Mutating a minibinder against YbaK

The target is the Cys-tRNA(Pro)/Cys-tRNA(Cys) deacylase YbaK.

Target sequence: MKKLPAHDFLDKHGIPYEVKTFSAETEKGAANVAAALGFRERQMIKTLIFETGEGEQLLVMVGADQHIKSGKLKKAAGSRNIKMASPEKVLEVTGYRIGSIPPFCWQPEGFRTIIEASLLEEEILGVGAGEWGNEILINPEQLVKASKAVPFDIVQPAE

Starting binder sequence: DEEEFENYSKNPSAKQLRRMWAKLLVAFLERGPGDPSPEERFYVEILKENGVYDSVLEFVAILKA

Folding the sequences together gives this model.
């Protein structure tokens, strides 16, 4: 079995997880991963890189069926200006392509990571492992430990 | 209000405990553990009774380090 850097990171830190694979032919998107693996969309995580007007990049995690409320994210980030990082910036900052970014193992010291607070209510979450076709299943507490994600309420309310 | 408190304290489900844990973690990161609201005091009691309150404090420490 091929171990990716994200797997090695979790192993090194004694953090339990499961590995799932899905066809690399699956269309990009966390909702498609959820369908392929038989999970609810809420349980498959969108790992997004944002940039503030002050030039800081930060990682934000929300469920595949959740939508960031920009005002809430600005408050959590402490910046009036925030936008998604370009694909080129994402690759430069993280070393990973959009859709495959693991939320741990690559962040420099002091890199801010945010997780939508309601995700902590789930029993299990899925995140990218660094290569399309590979998902890491991890409980929310271990995900917070691995990523150092700080929870905030950052999404639009459910209908 | 008292009916809601009674419902949470009788036999919390794993999902209810996770929700209380998450809410306290968010609150403590924002304001510290020193002056909990009445709702937060209720969650503290339930989490202590179920052996998971120290985990909140552990994660506050991890995330503020």
């Amino acid at each position: 079995m091929k171990k990716l850097p994200a797997h090695d990171f979790l192993d090194k830190h004694g953090i339990p997880y499961e590995v799932k694979t899905f066809s690399a032919e699956t269309e990009k998107g966390a909702a498609n991963v959820a369908a392929a693996l038989g999970f609810r969309e809420r349980q498959m995580i969108k790992t997004l890189i944002f940039e503030t007007g002050e030039g800081e990049q930060l990682l934000v995690m929300v469920g595949a069926d959740q939508h960031i409320k920009s005002g809430k994210l600005k408050k959590a980030a402490g910046s009036r200006n925030i936008k998604m990082a370009s694909p080129e910036k994402v690759l430069e900052v993280t070393g990973y392509r959009i859709g495959s970014i693991p939320p741990f193992c690559w962040q420099p010291e002091g890199f801010r990571t945010i997780i939508e607070a309601s995700l902590l209510e789930e029993e299990i979450l899925g995140v990218g492992a660094g290569e399309w076709g590979n998902e890491i299943l991890i409980n929310p507490e271990q995900l917070v430990k691995a990523s150092k994600a700080v929870p905030f309420d950052i999404v639009q309310p459910a209908e | 209000d008292e009916e809601e408190f009674e419902n949470y304290s009788k036999n919390p489900s794993a999902k209810q405990l996770r929700r209380m844990w998450a809410k306290l973690l968010v609150a403590f990161l924002e304001r510290g553990p020193g002056d909990p609201s009445p709702e937060e005091r209720f969650y503290v009691e339930i989490l202590k009774e179920n052996g998971v309150y120290d985990s909140v404090l552990e994660f506050v420490a991890i995330l503020k380090a």

All structures and outcomes here come from computational predictions of the complex and its interface, not from measurements.

1. The first mutant carries L63K in binder helix 3, where the leucine rests against target V144 and K148. Binding with L63K is predicted to worsen sharply, so the starting design is kept. The mutant cannot be placed reliably on the target. A likely reason is that lysine brings a charge, which is costly to shield from water, beside a nonpolar valine and another positive side chain.

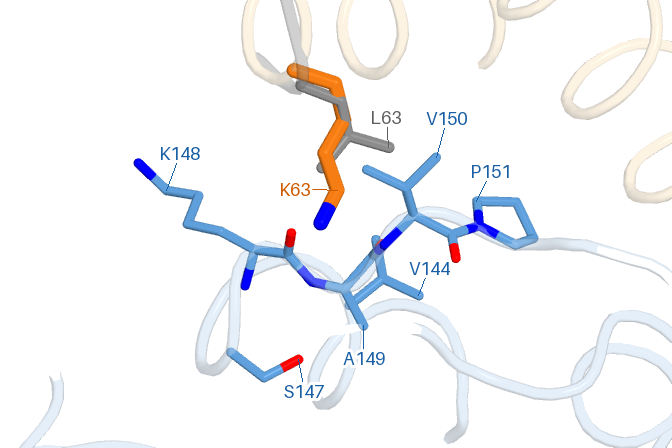
Binder L63K overlaid on the earlier pose near target V144, K148 and V150, with the old side chain gray, the new one orange and target residues blue. In every panel, a dashed line is a polar contact in that particular model; the discussion ignores those that don't recur across predictions.

2. This mutant pairs L25R in binder helix 1 with I62K in helix 3. L25 touches target P151, and I62 touches target K148. Introduce both and what you get is a steep decline in predicted binding, so neither is kept. No dependable bound arrangement emerges. Arginine may suit the nonpolar proline ring poorly, and lysine may be repelled by K148, but their effects cannot be separated.

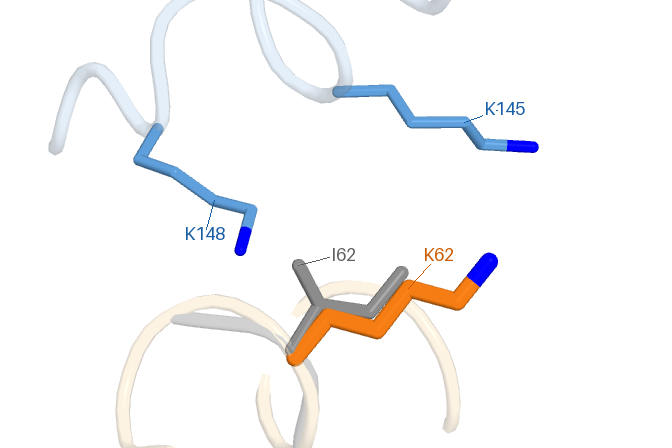
Binder I62K overlaid on the earlier pose, beside target K145 and K148.

3. I62L replaces the same binder isoleucine, next to target K148, with its isomer. The modeled change appears to enhance binding, and this mutant becomes the best design so far. L62 keeps the contact with K148 and also reaches target K145. Leucine branches farther from the backbone than isoleucine, which may help it lie along the hydrocarbon stems of these lysines, whose charge is confined to the tip.

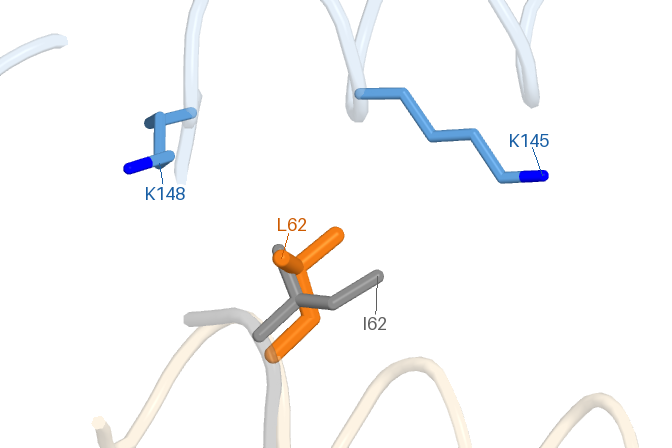
Binder I62L with target K145 and K148.

4. Next come W21F and F59L. In helix 1, binder W21 now touches target L120 and E141, while F59 in helix 3 lies against target E141, V144 and K145. This mutant's predicted affinity sinks below that of the best design so far, and both mutations are dropped. F21 only grazes E141, and L59 retains just V144. Each side chain is smaller than the one it replaces, so lost packing at either site could be responsible.

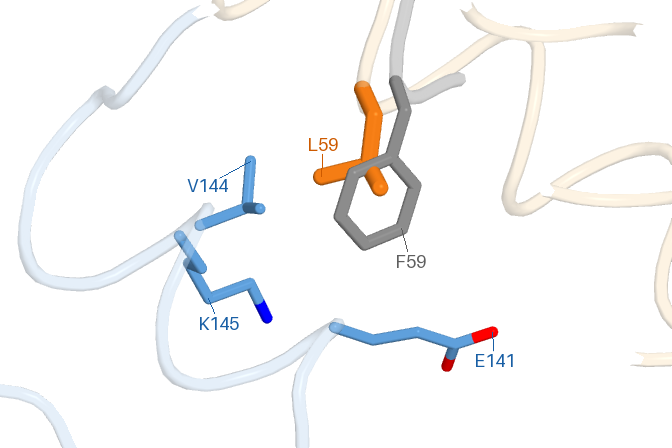
Binder F59L with target E141, V144 and K145.

5. R18F and L25R both alter binder helix 1. R18 hydrogen-bonds to the backbone of target E121 and lies along E121, E122 and E123, while L25 meets target P151. Binding with this pair is expected to worsen greatly, and it is set aside. The mutant's position on the target is uncertain. Phenylalanine offers neither the hydrogen bond nor a charge suited to those glutamates, though L25R, shared with mutant 2, might account for the loss by itself.

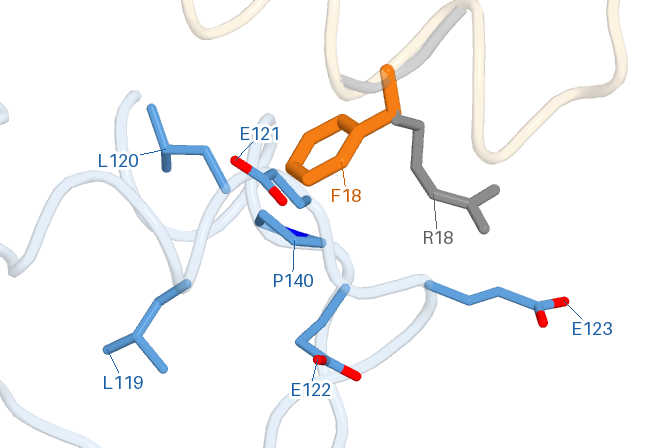
Binder R18F overlaid on the earlier pose, near target L120, E121, E122 and E123.

6. D1Q changes the binder's first residue, in a loop, and K15R changes helix 1. Neither original residue has a steady contact with the target. Introduce the two and you get an improvement in predicted binding, so both join I62L in the best design so far. Q1 still has no steady partner, but R15 forms a salt bridge with target E122, despite approaching the like charge of target R40. The bridge plausibly explains the gain, although K15R is not tested alone.

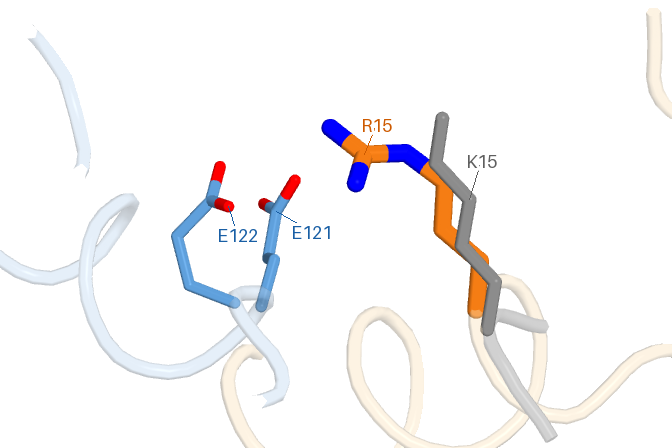
Binder K15R with target E121 and E122.

7. W21F now appears alone, replacing the binder tryptophan that touches target L120 and E141. As modeled, it appears to impair binding severely, and W21 stays. The prediction gives no trustworthy placement from which to read contacts. Phenylalanine is also aromatic, so tryptophan's larger ring system may be what matters. The drop is greater than in mutant 4, but that mutant included F59L and came from a different parent design.

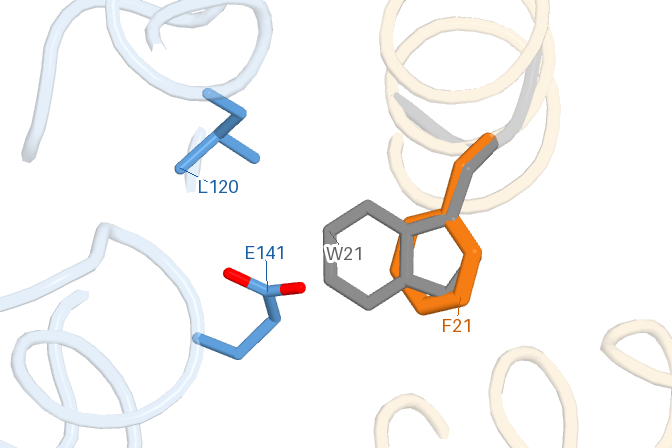
Binder W21F overlaid on the earlier pose, beside target L120 and E141.

8. This mutant combines A22I and E58W. Binder A22, in helix 1, sits against target L120, and E58, in helix 3, just brushes target K145. Its computed affinity falls far below that of the best design so far, and neither mutation is retained. How it would sit on the target is unresolved. Isoleucine may be too bulky for a space that fits alanine, though the large tryptophan could also interfere.

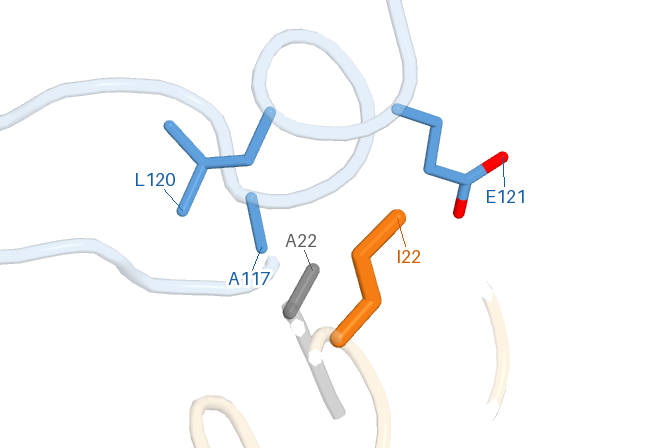
Binder A22I overlaid on the earlier pose, near target A117, L120 and E121.

9. E30A trims a glutamate in binder helix 1 that has no lasting contact with the target. Binding with E30A is predicted to worsen, so E30 remains. The alanine makes no lasting contact either, leaving the result unexplained by the interface contacts. An indirect effect on the binder's charge or shape is possible.

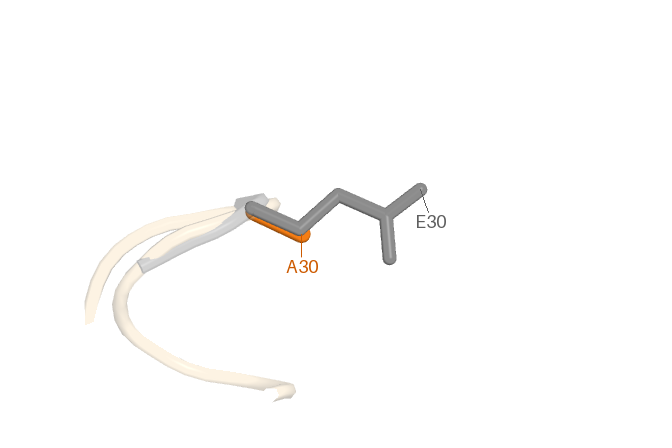
Binder E30A, with no target residue near enough to be drawn.

10. R18H and L62E come together. Binder R18 lies along target E121 to E123 and bonds to the E121 backbone, while L62 leans on target K145 and K148. Make these mutations and the result is a large decline in computed binding, so both are discarded. No reliable complex is predicted. Histidine is shorter than arginine and mostly neutral, which may suit the acidic stretch poorly. Glutamate might seem a good match for the lysines, but it could sacrifice leucine's packing against their stems.

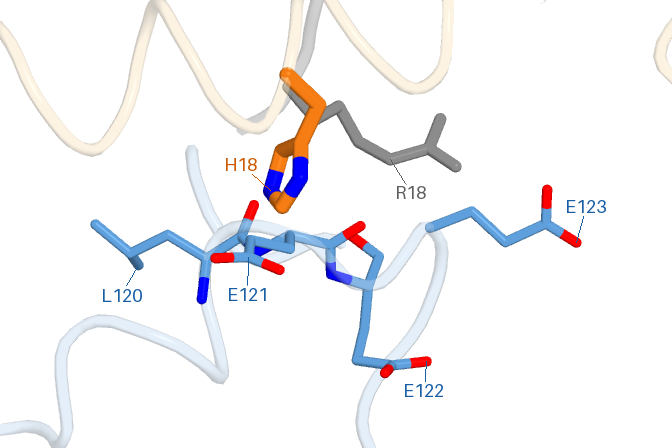
Binder R18H overlaid on the earlier pose, near target L120, E121, E122 and E123.

11. R18M replaces the same binder arginine beside target E121 to E123, and E58D shortens the binder glutamate that skims target K145. The modeled pair appears to weaken binding greatly and is not carried forward. Its bound position is again uncertain. Methionine is long and flexible but lacks arginine's charge and hydrogen-bond donors. A need for arginine's chemistry would also fit R18F and R18H, although each comes with a second mutation.

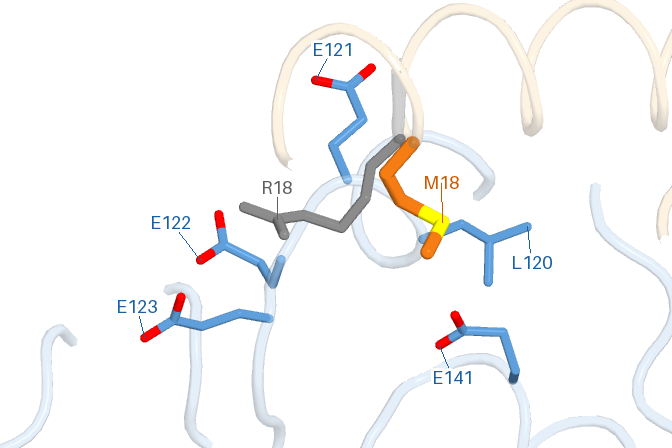
Binder R18M overlaid on the earlier pose, near target E121, E122, E123 and E141.

12. F5E lies in a binder loop and V52R in helix 3, and neither original residue touches the target consistently. This mutant's predicted affinity rises far above that of the best design so far, and both mutations are carried forward. R52 forms a salt bridge with target E141, while E5 gains no steady contact. Arginine probably helps by reaching a charge that the short, nonpolar valine cannot pair with, but a contribution from F5E cannot be excluded.

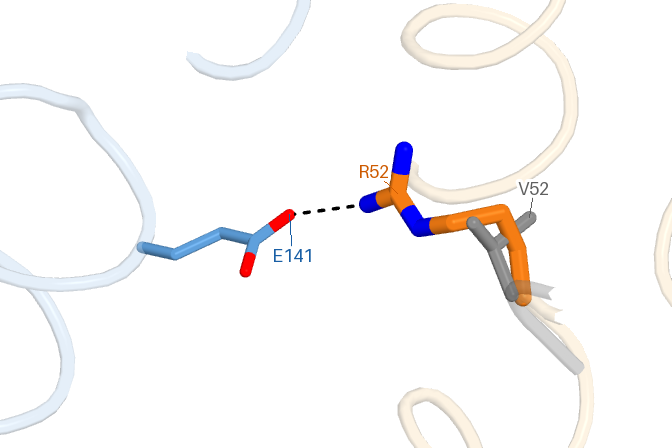
Binder V52R with target E141.

13. A22F enlarges the binder alanine next to target L120, and F59M replaces the binder ring lying against target E141, V144 and K145. Binding with these mutations worsens markedly in the prediction, and neither is adopted. The mutant finds no convincing position on the target. Crowding at position 22 would agree with mutant 8, and loss of a broad, flat surface at 59 with mutant 4, so either or both may contribute.

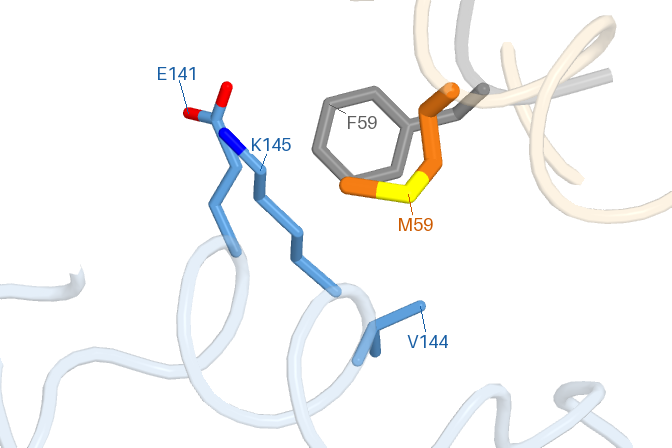
Binder F59M with target E141, V144 and K145.

14. L29A shortens a leucine in binder helix 1 that touches target P151. Introduce it and what follows is a large drop in predicted binding, so L29 is kept. A29 has no steady target contact, and the effect spreads to helix 3, where binder L62 loses target K148 and binder L63 loses target V144. This suggests that L29 helps seat the whole binder in addition to covering the proline.

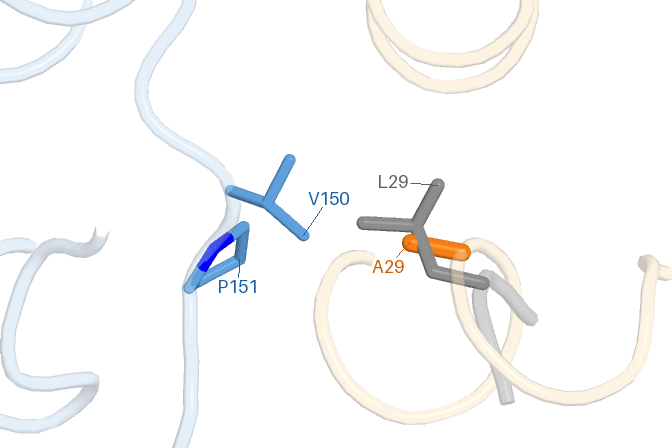
Binder L29A with target V150 and P151.

15. Here the mutations are V26I and L63P. Binder V26, in helix 1, meets target P151, and L63 now nestles against target V144, K148 and V150. What is modeled appears to impair binding badly, and the best design so far is unchanged. The complex is too uncertain to assign contacts. Proline lacks the backbone NH that a helix uses for hydrogen bonding, so it may distort the end of helix 3 while also removing leucine's packing. The extra bulk of I26 may matter too.

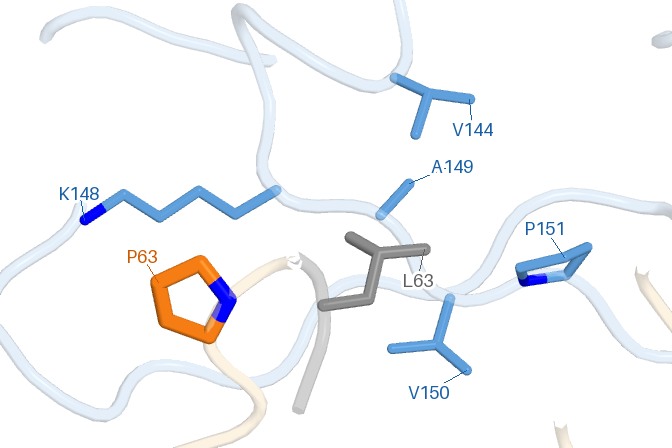
Binder L63P with target V144, K148, A149, V150 and P151.

16. R52L and F59H both alter binder helix 3, where R52 pairs with target E141 and F59 touches target E141, V144 and K145. The mutant's expected affinity sinks far below that of the best design so far, and both mutations are dropped. L52 has no steady target contact. H59 still touches E141 and V144 and adds a hydrogen bond to the E141 backbone, but loses K145. Binder R15 also loses its bridge to target E122 and its closeness to target R40. The new hydrogen bond apparently cannot make up for the lost salt bridges and packing.

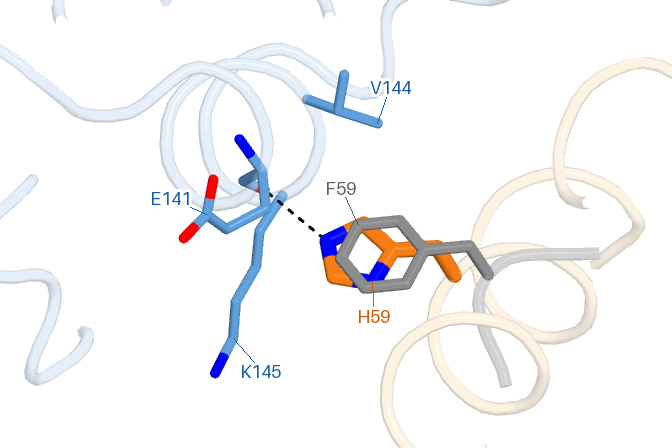
Binder F59H with target E141, V144 and K145.

The best design overall is mutant 12, which carries D1Q, F5E, K15R, V52R and I62L. It is predicted to bind far better than the starting design, and its interface is modeled with confidence.

Final binder sequence: QEEEEENYSKNPSARQLRRMWAKLLVAFLERGPGDPSPEERFYVEILKENGRYDSVLEFVALLKA

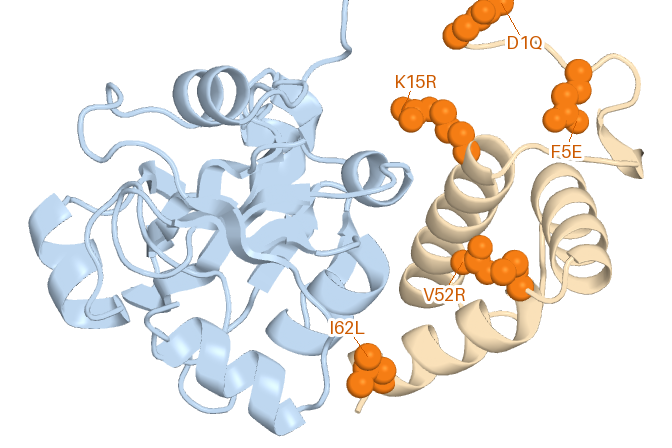
The final complex, with the target pale blue, the binder pale orange and the side chains that differ from the start as orange spheres.

Against YbaK, the predictions favor nonpolar packing supported by arginines that reach the target's glutamates. In binder helix 1, that means aliphatic L25, V26 and L29 around target P151, a small A22 against target L120, and a large W21 against target E141. In helix 3, it means aromatic F59 with L62 and L63, together covering target V144, V150, K145 and K148. Single mutations support the choices at binder positions 21, 29, 62 and 63, while the others rest on paired changes.

Among polar contacts, the predictions favor binder R15 paired with target E122, binder R52 with target E141, and binder R18 along target E121 to E123. Binder R19 also forms a salt bridge with target E121, though it is never varied.

The predictions argue against shrinking binder W21, L29 or F59, enlarging A22, replacing R18 or R52, putting charge at 25, 62 or 63, or placing proline at 63. They also favor keeping binder E30, even though it has no steady contact with the target.